# Reshaping a minibinder for fungal trehalose-6-phosphate synthase

The starting design is a 73-residue minibinder that lays a strand and a helix against fungal trehalose-6-phosphate synthase. All structures and binding effects here are computed, not measured.

Target sequence: MSLVGSQSQQPESGSSTNDDLRLLVVSNRLPVTITKDAEGAYQYKMSSGGLVSALSGLKRMMKFTWIGWPGINIPEEDRALVQKELLEKHSCLPVFIDDEIADMHYNGFSNSILWPLFHYHPGEISFNEEDWGAYQQANTLFAKAITEIVREGDLVWVQDYHLMLLPRLLREEVNNQRESDQPVKNIKIGFFLHTPFPSSEVYR

Starting binder: MRKPQNLKVQVTFLFYDKDGNLVEKEIEYIYFRDDAYKQDKGLPRLIRKKNKEGIKKGYNSATILFEIEDDER

Co-folded model of the target and the binder:
Amino acid sequence: MSLVGSQSQQPESGSSTNDDLRLLVVSNRLPVTITKDAEGAYQYKMSSGGLVSALSGLKRMMKFTWIGWPGINIPEEDRALVQKELLEKHSCLPVFIDDEIADMHYNGFSNSILWPLFHYHPGEISFNEEDWGAYQQANTLFAKAITEIVREGDLVWVQDYHLMLLPRLLREEVNNQRESDQPVKNIKIGFFLHTPFPSSEVYR
Amino acid sequence: MRKPQNLKVQVTFLFYDKDGNLVEKEIEYIYFRDDAYKQDKGLPRLIRKKNKEGIKKGYNSATILFEIEDDER
């Protein structure tokens, strides 16, 4: 029996039951700052603004997990530990991306091609093959990471222009796993992009 | 069993004024083939077109929504 209504200040104690509706919120970056202290232990500072604040009202109705790039390259030997701590203690699933791919995805394609395209900047729009490849690769890493944790009935809410390929790629990954012991078949995958219209001063 | 070769996707555009009020809703359709979304610039171009239209009408922001479904079970 859940006592959720009486204990709203402790979200992690009330948020882990399998009986709740589950939302996977996917964005390019996790709402977390990760540092490594002098003893070599990882420290996690969760953001309190923006999307985190907007979704806090939904915690009483459903469990949700944030999915995104942790913002730094985590060495392979540390990835299992960081993933376990983020997921179990902060409801975050990290998508680990090497620095080169992350840079080409974020700076090379998303910010250099898609941002101007969507924010009404003049100029020719052409897709550089290398940057497009990195964009595809980053979106594929997201799809694979999500496929490892999805369950029947999950709602996957993908947002931002960094992840426009992810909805289709995720559907393909989930379909490719139908030969597993317990294939996940019924998930909903939605995409959301909010674009504030910039002034001419942000043209540069 | 063959997978569907074309996927029709409804894309909804919601436009907002400076106070955050919804002022216009538009619906467009795009088509995906098996690999077309990965290589097709149709969705980015549609988004650019609609944002351009919203800016010309004096709107302050737009939200784009779509869902990918697969009936294969």

The binder's third strand, from Asn60 to Ile68, forms backbone hydrogen bonds along the target's Ile189 to Phe197. On the binder's helix, Pro44 and Ile47 meet a hydrophobic patch around target Phe118, while Asn51 and Ile55 join binder Phe15 around target Phe197.

## R33Q and E69A

Does the R33Q, E69A variant enhance binding? No, predicted binding is essentially unaltered, and neither swap is kept. Binder position 33 makes no lasting contact either way. Ala69 gains a backbone hydrogen bond to target Arg171, but binder Ile47 and Leu65 lose hydrophobic contacts.

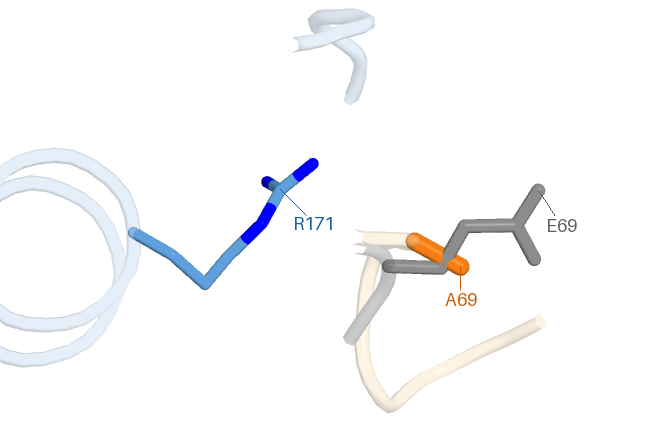
E69A beside target Arg171, with the old side chain gray, the new one orange and target residues blue. Here and below, any dashes link polar atoms that lie close in one sampled model; the text goes by what most predictions agree on, which may be fewer bonds.

## L7G and S61T

Do L7G and S61T make the association less stable? Yes, it is predicted to be far less stable, so both are dropped. Binder Leu7 only grazes target Arg168, and Ser61 skims target His194 to Phe197. The variant cannot be placed reliably, so contacts do not explain the loss.

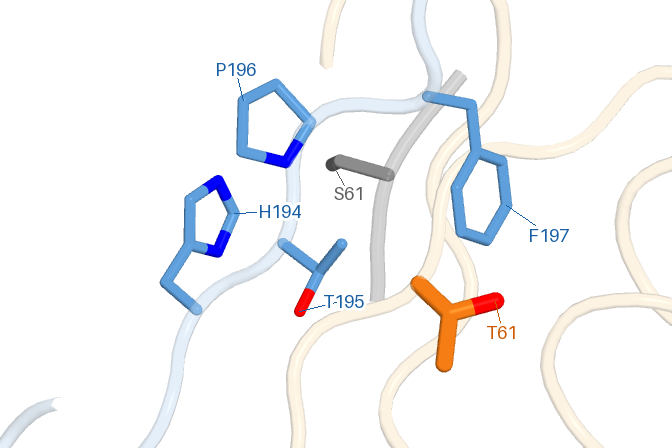
S61T, overlaid on the earlier design's pose, beside target His194 to Phe197.

## I47M and I68Y

What do I47M and I68Y mean for target engagement? Probably weaker engagement, so the starting design stays. Binder Met47 adds contact with target Met164, while Tyr68 keeps its backbone bonds but no longer rests against target Arg171. Binder Leu43 and Ile64 also lose packing, suggesting that the new shapes disturb their neighbors.

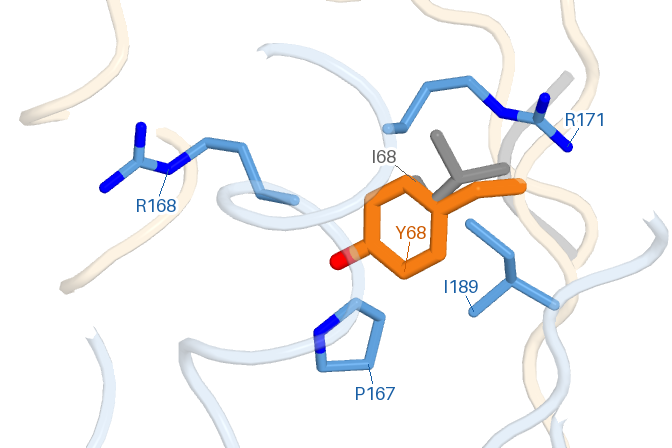
I68Y among target Pro167, Arg168, Arg171 and Ile189.

## R2K and P44F

Suppose R2K and P44F were present: would this be a poorer binder? No, it is predicted to be a better one, and becomes the best design so far. Binder position 2 stays off the interface. Where Pro44 meets target Phe118 and Met164, Phe44 also reaches Phe109, Leu114, Phe127 and Trp132. Filling this hydrophobic pocket and removing a helix proline plausibly help, though neither swap is tested alone.

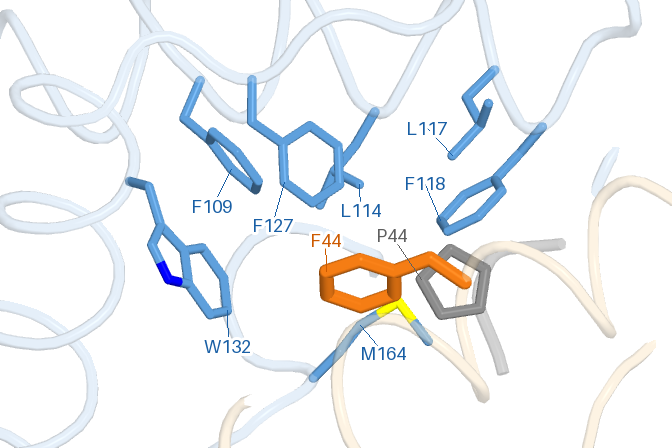
P44F among target Phe109, Leu114, Phe118, Phe127, Trp132 and Met164.

## R48E and I55R

Do R48E and I55R enhance binding? No, they reduce predicted binding and are discarded. Binder Glu48 retains contact with target Leu117 and adds Phe118. Arg55 bonds to the backbone of target Phe118 but gives up isoleucine's contact with Phe197. The binder shifts, and its Phe15 and Asn51 leave that ring too.

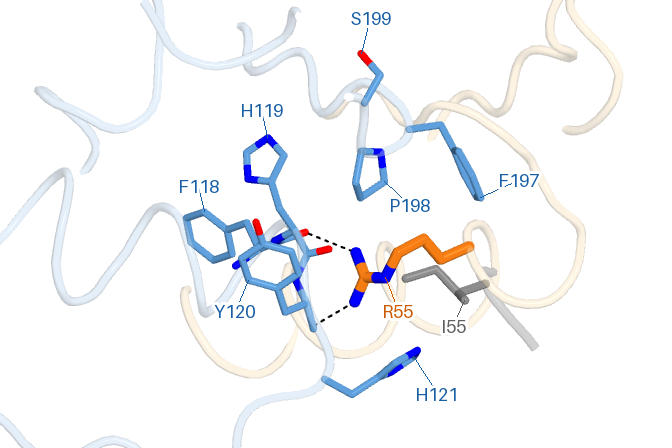
I55R near target Phe118, Tyr120 and Phe197.

## S61L

Does S61L make the association less stable? Yes, modelled stability falls, so serine stays. Binder Leu61 turns a glancing contact with target Thr195 into a backbone hydrogen bond. However, the binder moves, parting its Phe15 and Asn51 from target Phe197 and its Phe44 from target Phe118, which may outweigh the new bond.

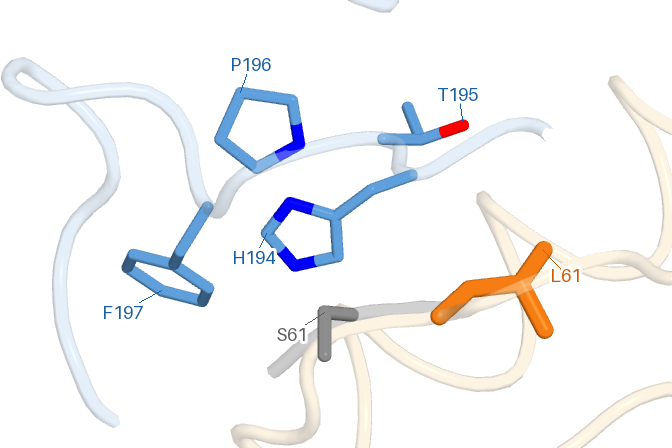
S61L alongside target His194, Thr195, Pro196 and Phe197.

## I55R and D70N

How would I55R and D70N affect engagement? They are predicted to weaken it, and neither is kept. Binder Arg55 still touches target Tyr120 and Phe197 and bonds to the backbone of His119 and Tyr120. Asn70 loses aspartate's salt bridge to target Arg178. The binder also shifts, shedding other contacts with Phe197; either swap could be responsible.

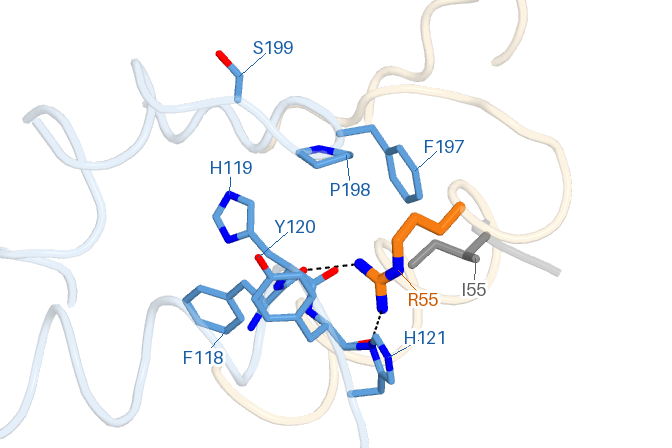
I55R with target His119, Tyr120 and Phe197.

## I55K and I64G

With I55K and I64G, would this be a poorer binder? Yes, a far poorer one by prediction, and both are dropped. Binder Lys55 preserves contact with target Tyr120 and Phe197, but Gly64 loses both packing and backbone pairing with target Leu193 as the binder moves. Flexible glycine may loosen the pairing strand, though its effect is not isolated.

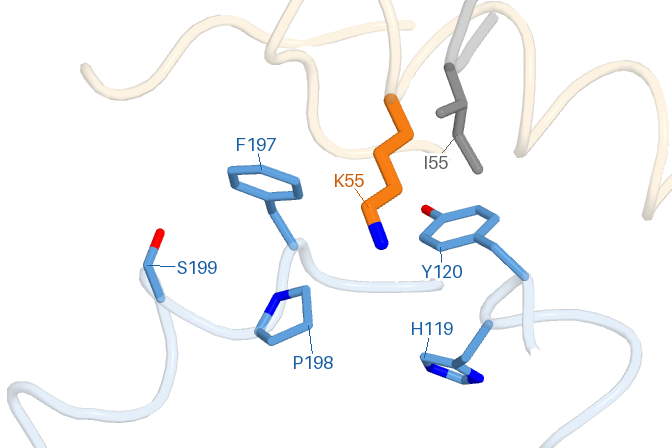
I55K near target Tyr120, Phe197 and Pro198.

## K52R and G54E

Does the K52R, G54E variant enhance binding? No, computed binding falls, and it is set aside. Binder Arg52 lies against target Tyr120 as lysine does, and Glu54 makes fuller contact with target Phe197 than glycine. The cost may lie at target Phe118, which loses contacts with binder Phe44, Ile47 and Asn51.

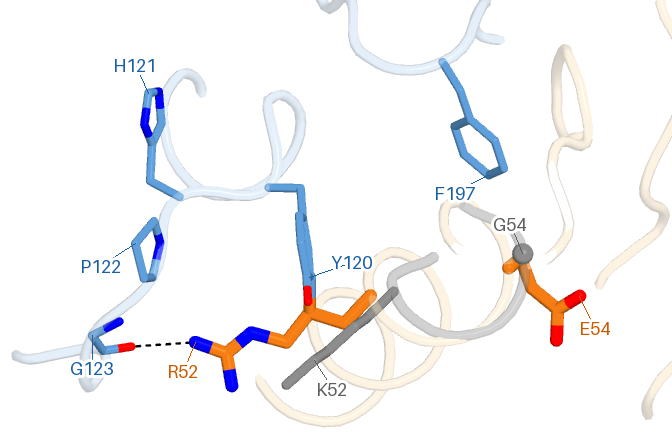
K52R and G54E beside target Tyr120, Pro122 and Phe197.

## G54A

Does G54A make the association less stable? Yes, it is predicted to, so glycine stays. Binder Gly54 brushes target Phe197, whereas Ala54 has no lasting contact. The binder shifts, and its Phe15, Asn51 and Asn60 lose contacts with Phe197. Even a methyl group may disturb the helix's fit here.

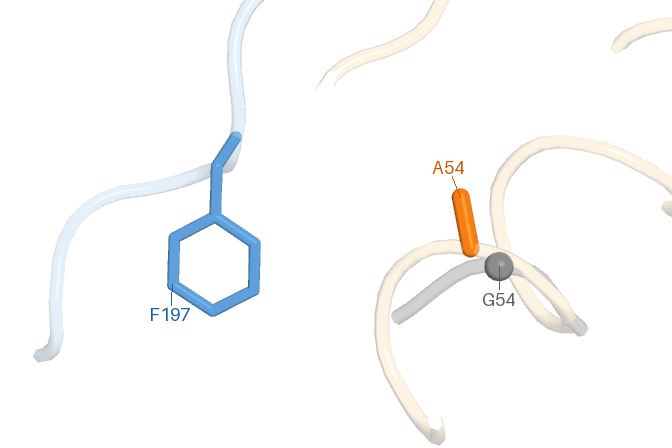
G54A next to target Phe197.

## R48F and S61L

What follows for engagement from R48F and S61L? Probably no change, and the best design so far stands. Binder Phe48 keeps contact with target Leu117 and adds Pro122, while Leu61 again pairs with target Thr195 in a shifted pose. Since S61L alone is unfavorable, Phe48 may be compensating.

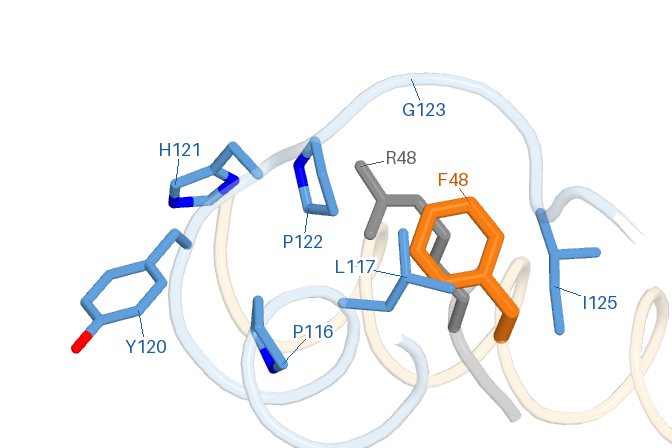
R48F among target Leu117, Pro122 and Ile125.

## D40V and F66L

Suppose D40V and F66L were present: would binding suffer? No, it is expected to be about as good, and neither is adopted. Binder Val40 trades a salt bridge with target Arg168 for contact with Phe127, Trp132 and Tyr135. Leu66 holds target Phe191 but loses Pro167. Gains and losses may cancel.

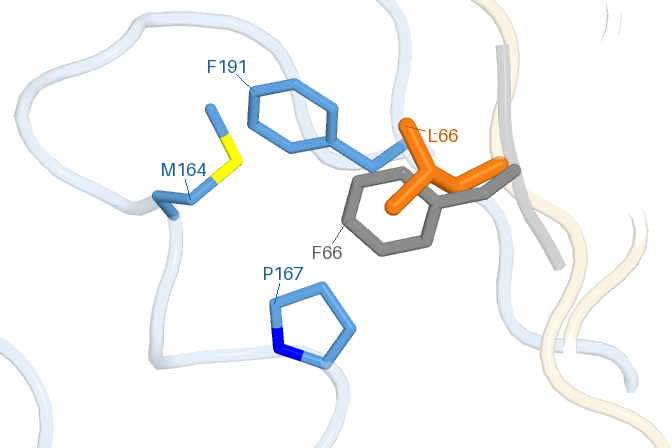
F66L beside target Met164, Pro167 and Phe191.

## F32N and N51L

Do F32N and N51L enhance binding? No, modelled binding is about the same, so both are left behind. Binder Asn32 loses phenylalanine's contact with target Arg168. Leu51 stays against target Phe197 and replaces a hydrogen bond to Phe118 with nonpolar contact, a plausible exchange between aromatic rings.

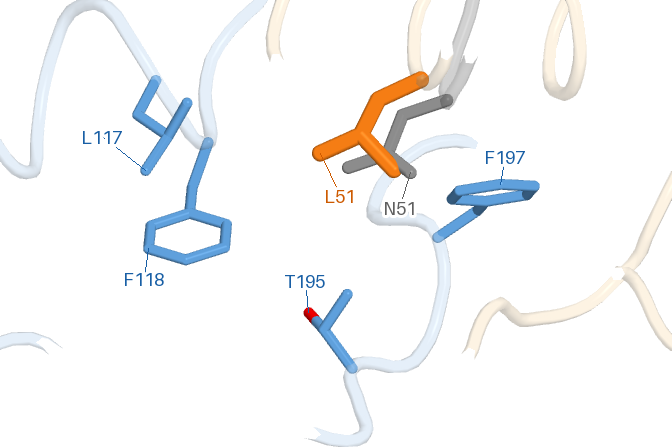
N51L near target Leu117, Phe118, Thr195 and Phe197.

## K52E and D70A

Do K52E and D70A make the association less stable? Yes, predicted stability drops, and neither is kept. Binder Glu52 only skims target Tyr120, where lysine rests against it, and Ala70 cannot form the salt bridge to target Arg178. Either loss could matter.

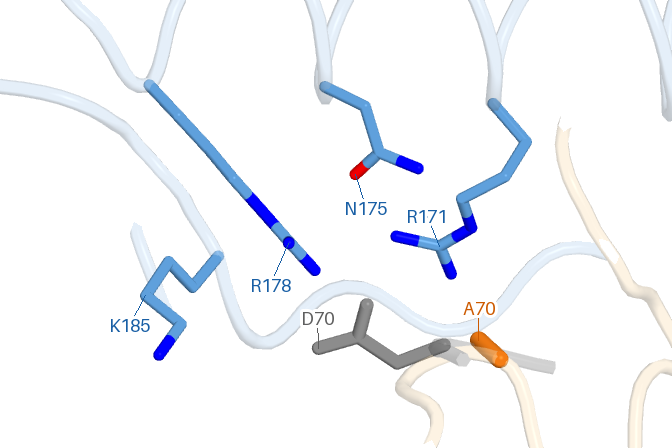
D70A near target Arg171, Asn175 and Arg178.

## L7F and D70T

What would L7F and D70T do to engagement? Probably little, so the best design so far remains. Binder Phe7 extends leucine's contact with target Arg171 to Arg168 and Glu172. Thr70 exchanges the salt bridge with target Arg178 for contact with Arg171. That bridge seems either dispensable or offset by the new packing.

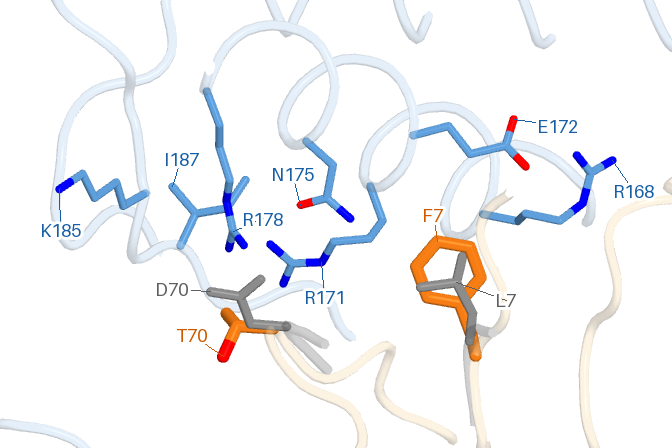
L7F and D70T with target Arg168, Arg171, Glu172 and Arg178.

## D70E

Would D70E make this a poorer binder? No, it is predicted to be about as good, and aspartate stays. Binder Glu70 keeps the salt bridge to target Arg178 and adds a hydrogen bond to Asn175, apparently without benefit.

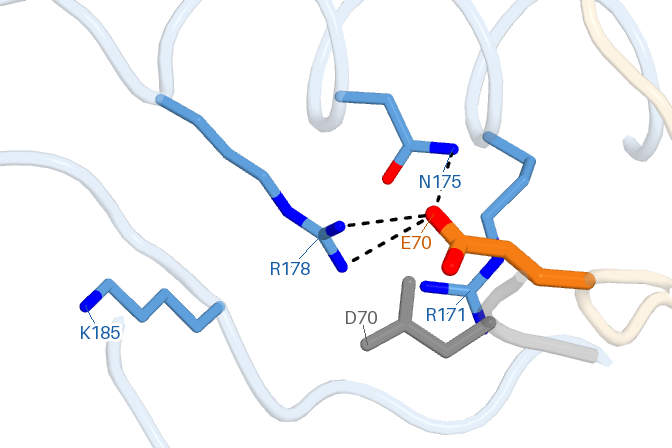
D70E beside target Asn175 and Arg178.

## F32Y and F66M

Does the F32Y, F66M variant enhance binding? Yes, predicted binding improves, making it the best design so far. Binder Tyr32 still leans on target Arg168, and Met66 holds target Phe191 while losing Pro167. Binder Asp70 gains a hydrogen bond to target Asn175. These small changes do not clearly explain the gain, and this step cannot separate the swaps.

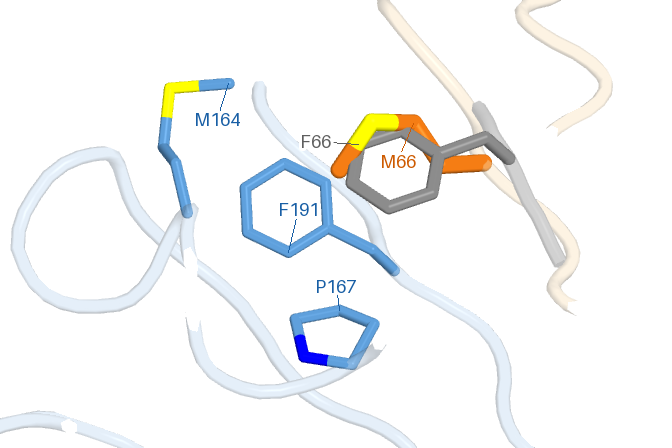
F66M beside target Met164, Pro167 and Phe191.

## Y37D

Does Y37D make the association less stable? No, it is predicted to become more stable, and the swap is kept. Binder Tyr37 simply rests against target Gln136, whereas Asp37 hydrogen-bonds to both Trp132 and Gln136. A short carboxylate seems to suit these donors. Binder Phe44 also reaches target Tyr135, although some contacts elsewhere are lost.

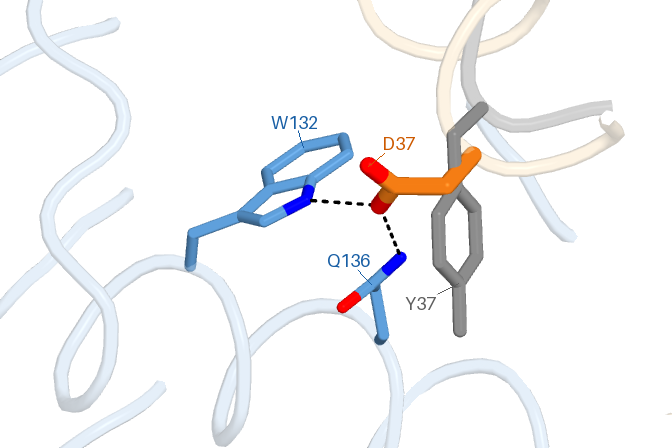
Y37D with target Trp132 and Gln136.

## What this target wants from a binder

The overall best design carries R2K, F32Y, Y37D, P44F and F66M. It is predicted to bind far better than the start, with a confidently modelled interface.

Final binder: MKKPQNLKVQVTFLFYDKDGNLVEKEIEYIYYRDDADKQDKGLFRLIRKKNKEGIKKGYNSATILMEIEDDER

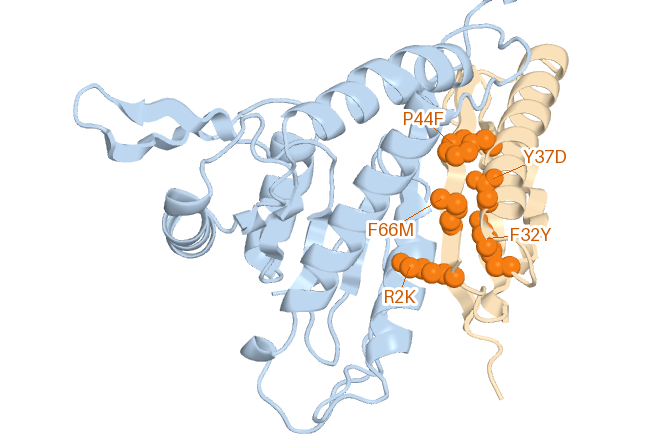
The final complex, with the target pale blue, the binder pale orange and side chains that differ from the start as orange spheres.

The predictions favor a binder strand paired with the target's Phe191 to Phe197, with hydrophobic side chains at binder positions 64, 66 and 68. On the helix, they favor a large aromatic at 44, in the pocket lined by target Phe109, Leu114, Trp132 and Met164, and a short hydrogen-bond acceptor at 37. Only Y37D is shown to help alone; Phe44 arrives with Lys2, and Tyr32 with Met66.

Around target Phe197, the favored design keeps binder Phe15, Gly54, Ile55 and Ser61. Binder position 70 accepts either acidic residue, while 40, 48 and 51 tolerate hydrophobic replacements in the pairs tried.

The predictions argue against a side chain at binder position 54 and against S61L on its own. Less certainly, because the swaps come in pairs, they disfavor glycine at 7 or 64, a positive charge at 55, glutamate at 48 or 52, and Met47 with Tyr68. Across the series, a new hydrogen bond does not appear to repay lost packing around target Phe118 and Phe197.